# Minibinder substitutions against a DUF218 domain-containing protein

The target was a DUF218 domain-containing protein from Halobacteria.

Target sequence: MVIVVLGDRLRSDSIHPHLRRRVDTGIEALEATDARYLLFTGAATNPEVPRAECEVMGEYAGSRGVDPERILLEDEAHDTRGNGYFSRLLVDEHAPKTETVSVVSSRMHLRRARYIFEQCFGGRCEIDASYAVDPDPDYDDFTESEIRRLHEEDREFFDKITPGDTDAIRRRLAAGDPAYAWLAGDWE

Starting binder sequence: MSRAERTAMLLAAYRRYFGPFLRYDERSGIYLIDVDGRRFSSRSKEEFVEYLDDLYEEYQRRR

Here is the predicted structure of the unmutated complex.
């Protein structure tokens, strides 16, 4: 089992309260299960903060006493679709026998995250979405209408892709976002 | 940090993100972005970075 904690856009060089709660929830899940790894996923998504989201999360988890050998960092994902795709690749590399992946995010965002991870993993893993982080007064989470619109776009993204087909997902990511154009293989 | 230094820092970050879709022609002094049918050019680094700020946020709304 692998616990995957999704990143959130950094506000500074230090971890902000909501992202800290995601990591704390991931640590709770790690302690409550037989999971081997905490996987933190997220690239540098704030151009004013030259740190990857996964790096900041991993540093905080280390300060909480999590063994570095149990931490995996995924630093290529710039969005939730990338979180699913690149996490699948790391799970295949580091935990090839695992059959369950738990995803940790805000409660509102977890609707999209579960679906995307189900599409990226296919029959490879069961996706557990029981570790939601509830909103706090200072967190500007997705609205209901934003989540509905984004989730419809996710369904369109995956519409003709067989769940778990990482080659098809990679090609679609490369075509749809400049951050992933390098996945096409001809670009330097 | 000065305004010029901040503009240079942001431009460097956007060059990494936009990759080959972002160009600078040293002969003309023109910055160009051409991605997903979105095309913009300017000789002003500051104006160009302001455009990139807006464009980048459109991509980040999928987060």
């Amino acid at each position: 089992m692998v616990i995957v904690v999704l990143g959130d856009r950094l506000r500074s060089d230090s971890i902000h309260p909501h992202l800290r709660r995601r990591v704390d929830t991931g640590i709770e899940a790690l302690e409550a299960t037989d999971a081997r790894y905490l996987l933190f996923t997220g690239a540098a998504t704030n151009p004013e903060v030259p740190r990857a989201e996964c790096e900041v999360m991993g540093e905080y988890a280390g300060s909480r006493g999590v063994d570095p050998e149990r931490i995996l960092l995924e630093d290529e994902a710039h969005d939730t679709r990338g979180n699913g795709y690149f996490s699948r690749l790391l799970v295949d590399e580091h935990a090839p026998k695992t059959e369950t992946v738990s995803v940790v995010s805000s409660r509102m965002h977890l609707r999209r995250a579960r679906y995307i991870f189900e599409q990226c993993f296919g029959g490879r893993c069961e996706i557990d979405a029981s570790y939601a982080v509830d909103p706090d007064p200072d967190y500007d989470d997705f609205t209901e209408s934003e989540i509905r619109r984004l989730h419809e776009e996710d369904r369109e993204f995956f519409d003709k892709i067989t769940p778990g087909d990482t080659d098809a997902i990679r090609r679609r990511l490369a075509a749809g976002d400049p951050a992933y154009a390098w996945l096409a293989g001809d670009w330097e | 940090m000065s305004r010029a230094e901040r503009t240079a820092m942001l431009l460097a970050a956007y060059r990494r993100y936009f990759g080959p879709f972002l160009r600078y022609d040293e002969r003309s002094g023109i910055y160009l972005i051409d991605v997903d049918g979105r095309r913009f050019s300017s000789r002003s680094k500051e104006e160009f970075v302001e455009y990139l700020d807006d464009l980048y946020e459109e991509y980040q709304r999928r987060r």

All structures and binding changes described here were computed, not measured.

## Y to Q at position 59

The Y to Q substitution at position 59 was predicted to reduce affinity. In the binder's second helix, Y59 had rested against target P178; with glutamine, the complex could not be modelled reliably. Aromatic rings stack well on proline, so losing the ring was a plausible cause.

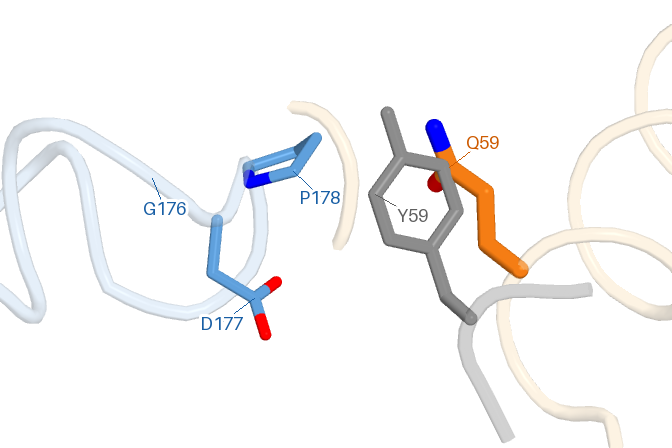
Y to Q at position 59 near target G176, D177 and P178, with the old side chain gray, the new one orange and target residues blue. Here and below, any dashes link polar atoms that lie close in one sampled model; a bond that most other predictions lack is treated as absent in the text.

## A to Y at position 13

The variant with A to Y at position 13 was judged better in predicted binding and became the best design so far. Alanine, in the first helix, had touched only target P47. Tyrosine kept that contact and hydrogen-bonded to the backbone of target A44, probably benefiting from both a broader surface and a hydroxyl with enough reach.

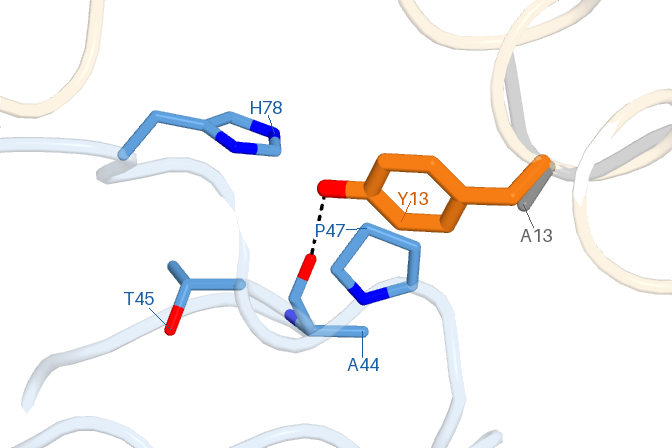
A to Y at position 13, with target A44, T45, P47 and H78.

## M to R at position 9, F to R at 21, Q to Y at 60

I'd call M to R at position 9, F to R at 21 and Q to Y at 60 a predicted loser together. The arginine at 9 formed a salt bridge and a hydrogen bond with target E48, and Y60 settled against target R9 and T45. However, loop residue R21 only grazed target P178 and A181, where phenylalanine had packed, and binder Y17 lost its hydrogen bond to target D177. The lost packing may have outweighed the gains, but no substitution was tested separately.

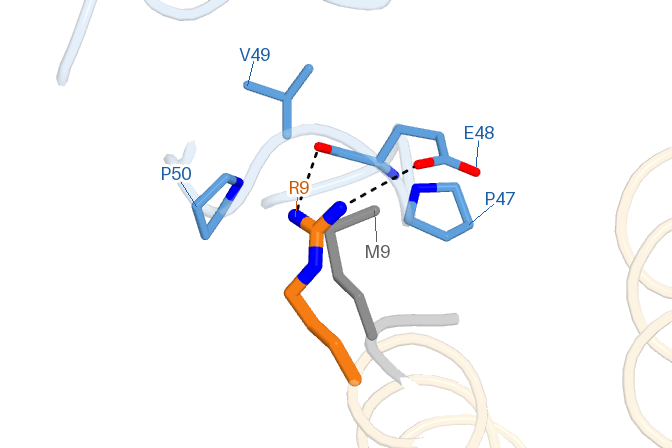
M to R at position 9, with target P47, E48, V49 and P50.

## Y to F at position 17

The Y to F substitution at position 17 was predicted to leave affinity about the same, and tyrosine stayed. Phenylalanine preserved this first-helix residue's packing against target H78, P178 and A179 but gave up the hydrogen bond to D177. The hydroxyl therefore seemed dispensable.

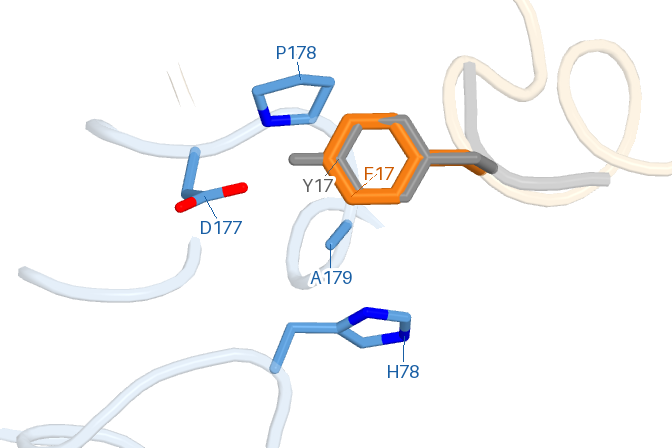
Y to F at position 17, with target H78, D177, P178 and A179.

## Y to V at position 13

With Y to V at position 13, predicted binding was judged worse than in the best design so far. Valine still touched target P47 but could not hydrogen-bond to the A44 backbone. As with alanine, a small nonpolar contact apparently fell short.

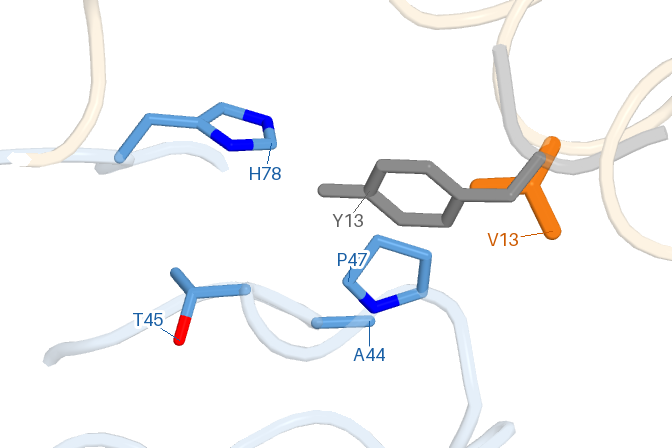
Y to V at position 13, with target A44, T45, P47 and H78.

## R to K at position 6, Y to L at 13, F to I at 21

I'd call R to K at position 6, Y to L at 13 and F to I at 21 a heavy loser for predicted binding. The original residues had supplied a salt bridge to target E48 and ring contacts with P47 and P178. The variant had no dependable modelled arrangement. Removing both rings was a possible cause, though the individual effects were unresolved.

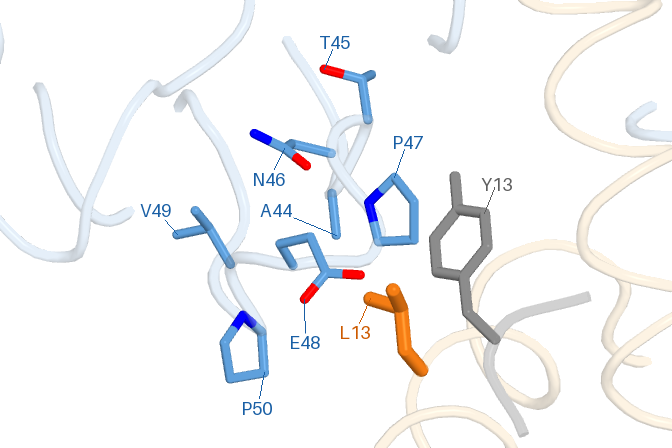
Y to L at position 13, with the target stretch from A44 to P50.

## Y to L at position 17

The Y to L substitution at position 17 lowered predicted affinity. Leucine retained target H78 and A179 but lost P178 and the D177 hydrogen bond. Binder F21 also left P178, and new contacts from binder Y13 and Y56 did not compensate. Since phenylalanine had been tolerated, the missing ring was the likelier problem.

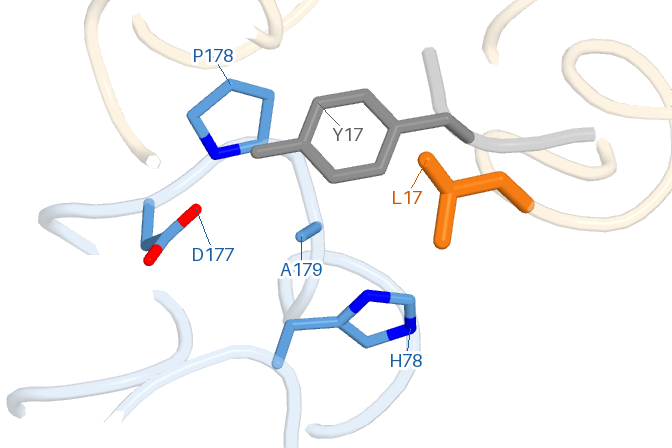
Y to L at position 17, with target H78, D177, P178 and A179.

## Y to R at position 17

The variant with Y to R at position 17 was judged far worse in predicted binding. Arginine merely brushed target H78, P178, A179 and nearby residues, forming no salt bridge with E76 or D177. Binder M9 and R63 also lost packing, although binder P20 met target W187. A flexible, charged chain seemed a poor replacement for a flat ring.

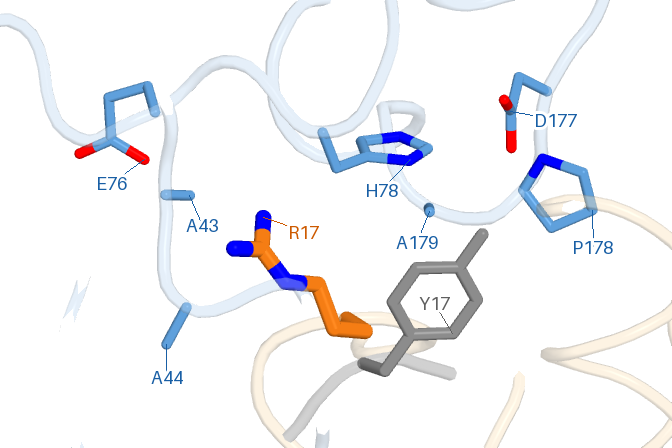
Y to R at position 17, with target A43, A44, E76, H78 and D177 to A179.

## R to L at position 6

I'd call R to L at position 6 neutral for predicted binding, and it was not kept at this stage. Near the start of the first helix, arginine had paired with target E48, whereas leucine made no lasting contact. That salt bridge apparently contributed little, as is common when water competes for the charges.

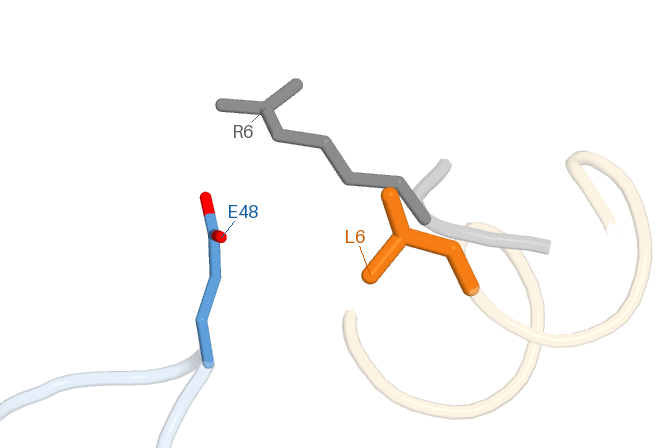
R to L at position 6, with target E48.

## Y to R at position 13

The Y to R substitution at position 13 sharply reduced predicted affinity. Arginine still lay against target P47, but hydrogen-bonded to the backbones of P47 and V49 instead of A44. Binder Y56 gained contact with target T45, while binder M9 lost target E48 and binder R63 lost target H78. Length and hydrogen bonding alone did not seem to reproduce tyrosine's fit.

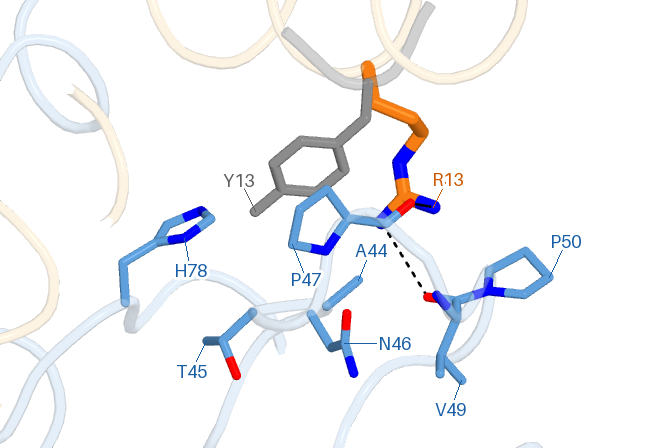
Y to R at position 13, with target A44 to P47, V49, P50 and H78.

## R to S at position 16, Y to E at 56, R to H at 61

With R to S at position 16, Y to E at 56 and R to H at 61, predicted binding was judged far worse, and no trustworthy complex emerged. Neither arginine had engaged the target firmly, but Y56, in the second helix, had packed against target P47 and hydrogen-bonded to the T45 backbone. Replacing that ring with a carboxylate was the leading suspect, though it was never isolated.

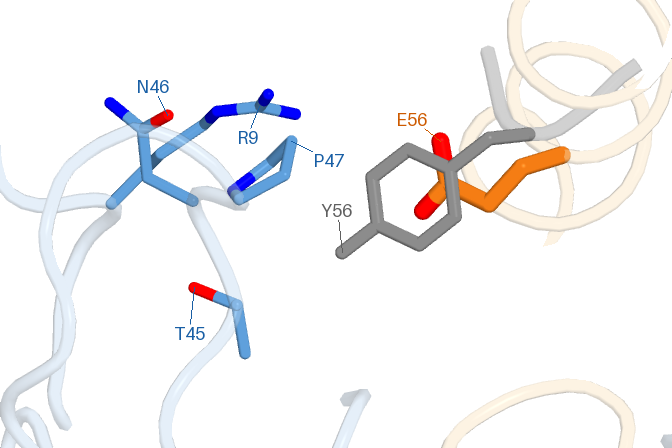
Y to E at position 56, with target R9, T45, N46 and P47.

## R to D at position 61

I'd call R to D at position 61 neutral for predicted binding, so arginine remained. Near the end of the second helix, it had only skimmed target R149 and L150, and aspartate likewise skimmed R149. The contact was probably too marginal for charge reversal to matter.

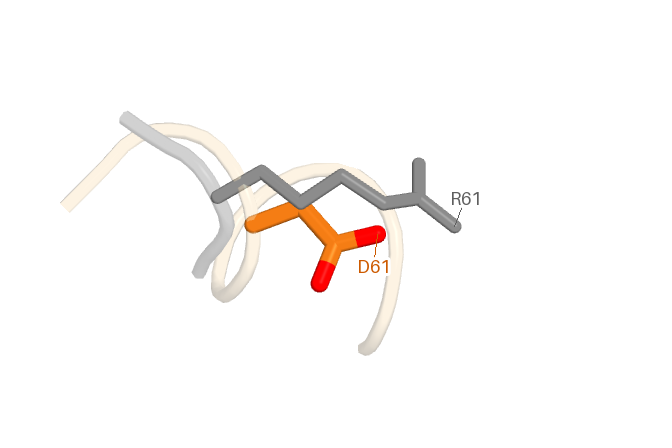
R to D at position 61, with no target residue close enough to be drawn.

## Y to A at position 13, D to N at 34, D to E at 54

Together, Y to A at position 13, D to N at 34 and D to E at 54 reduced predicted affinity. Position 34, in a strand, and position 54, in the second helix, had no persistent target contact before or after. Alanine kept target P47 but lost the A44 hydrogen bond, while binder Y56 gained contact with target T45. Undoing the earlier improvement at position 13 probably explained the decline.

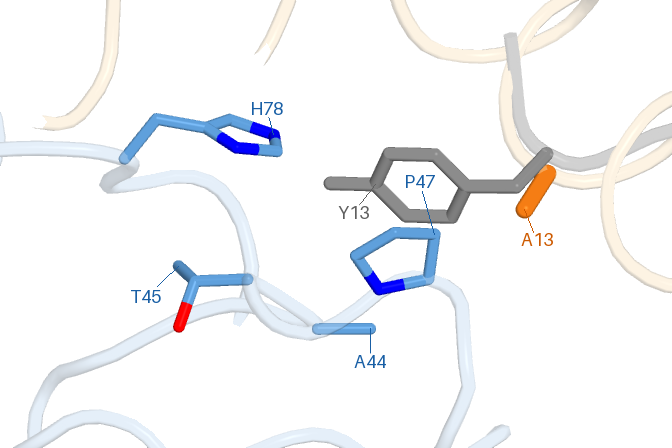
Y to A at position 13, with target A44, T45, P47 and H78.

## Y to A at position 13, Y to F at 17, F to Y at 21

The variant combining Y to A at position 13, Y to F at 17 and F to Y at 21 was judged worse in predicted binding. Both aromatic exchanges preserved packing around target P178, but hydrogen bonds to target A44 and D177 disappeared, as did binder R63's bond to target H78. Earlier single substitutions pointed to position 13 rather than 17; the effect of Y21 remained uncertain.

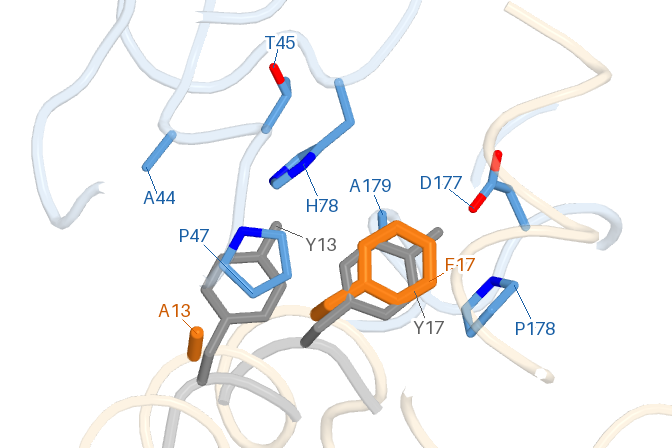
Y to F at position 17 and Y to A at 13, with target A44, T45, P47, H78 and D177 to A179.

## R to L at position 6, L to K at 10, Y to H at 56

I'd call R to L at position 6, L to K at 10 and Y to H at 56 a big winner for predicted binding, and all three were carried forward. L6 traded its predecessor's salt bridge for packing against target E48. K10, a helical turn away, kept leucine's contact with target P47 while also packing against E48 and forming a salt bridge with it. H56 kept a ring against P47 but lost the T45 hydrogen bond.

Elsewhere, binder M9 reached target P50, binder Y13 packed against target A44, and binder Q60 hydrogen-bonded to the target H78 backbone, although binder R63 lost its packing there. Lysine's nonpolar stem and charged tip plausibly suited the neighbouring proline and glutamate. Still, only L6 had been tried alone, with little effect, so the gain belonged to the combination.

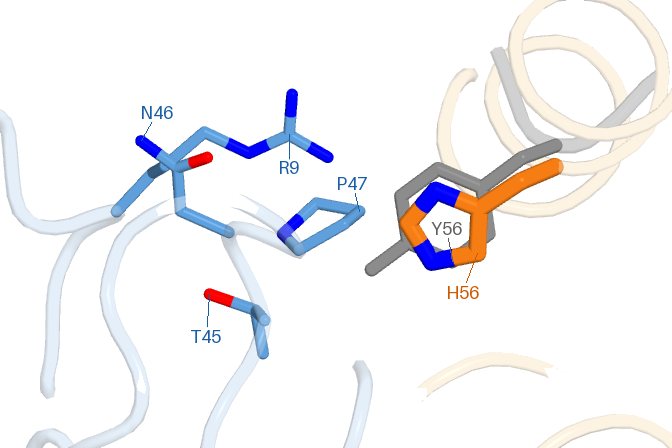
Y to H at position 56, with target R9, T45, N46 and P47.

## Y to Q at position 14, Y to F at 17, R to D at 63

Together, Y to Q at position 14, Y to F at 17 and R to D at 63 greatly reduced predicted affinity, leaving the binder's placement uncertain. Y14 had packed against target P47, and the terminal R63 had contacted target D79 and T80. Because F17 had been tolerated earlier, losing the ring at 14 or placing an acid near D79 seemed likelier causes, but these could not be separated.

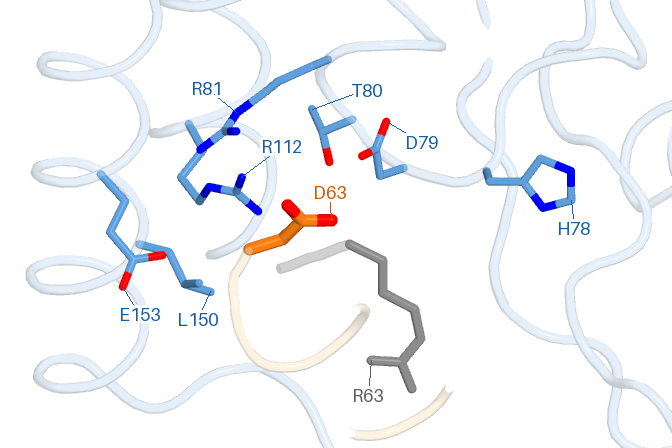
R to D at position 63, laid onto the earlier design's pose, with target H78 to R81, R112, L150 and E153.

## Y to N at position 59

With Y to N at position 59, predicted binding was judged far worse. Tyrosine had packed against target D177 and P178, whereas asparagine hardly reached P178. Binder Y17 also lost its hold on both residues, and binder R62 lost its salt bridge to target D79. Together with the glutamine result, this suggested that the ring supported the surrounding interface in a way an amide could not.

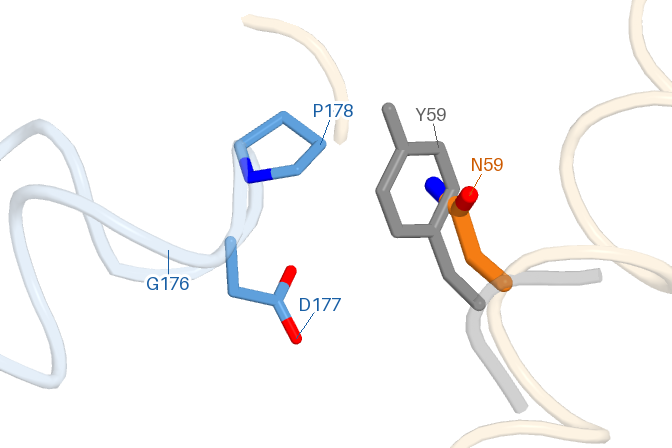
Y to N at position 59, with target G176, D177 and P178.

## What the target wanted from a binder

The best design overall carried R to L at position 6, L to K at 10, A to Y at 13 and Y to H at 56. Its modelled interface was confident, and its predicted binding was far better than that of the starting design.

Final binder sequence: MSRAELTAMKLAYYRRYFGPFLRYDERSGIYLIDVDGRRFSSRSKEEFVEYLDDLHEEYQRRR

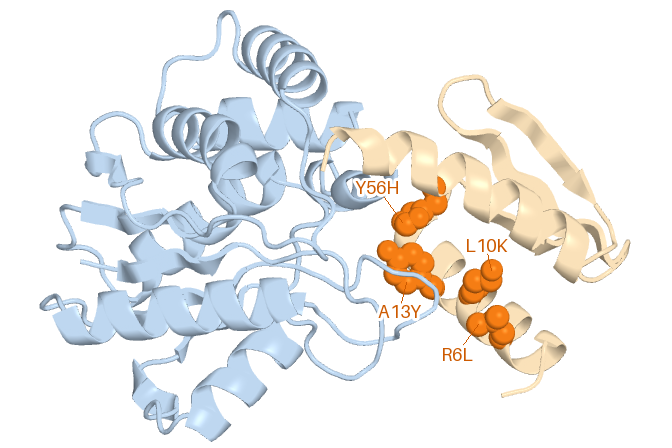
The whole final complex, with the target pale blue, the binder pale orange and side chains that differ from the start as orange spheres.

The predictions favored rings gathered around two target prolines. At target P47, the clearest preference was for binder Y13, which also reached the A44 backbone. Binder Y14 and H56 added ring contacts, and L6 and K10, favored as a set with H56, engaged the adjacent target E48.

At target P178, the predictions favored tyrosine or phenylalanine at binder position 17 and tyrosine at 59. Binder F18, F21 and V35 completed this nonpolar patch, though none was tested alone. The binder's C-terminal residues added polar contacts, including salt bridges from R62 to target D79 and D177.

The substitutions to avoid were alanine, valine or arginine at 13, leucine or arginine at 17, and amides at 59. Charge changes at 6 and 61 had mattered little on their own. Overall, the predictions favored preserving ring packing against the two prolines over trading it for extra polar contacts.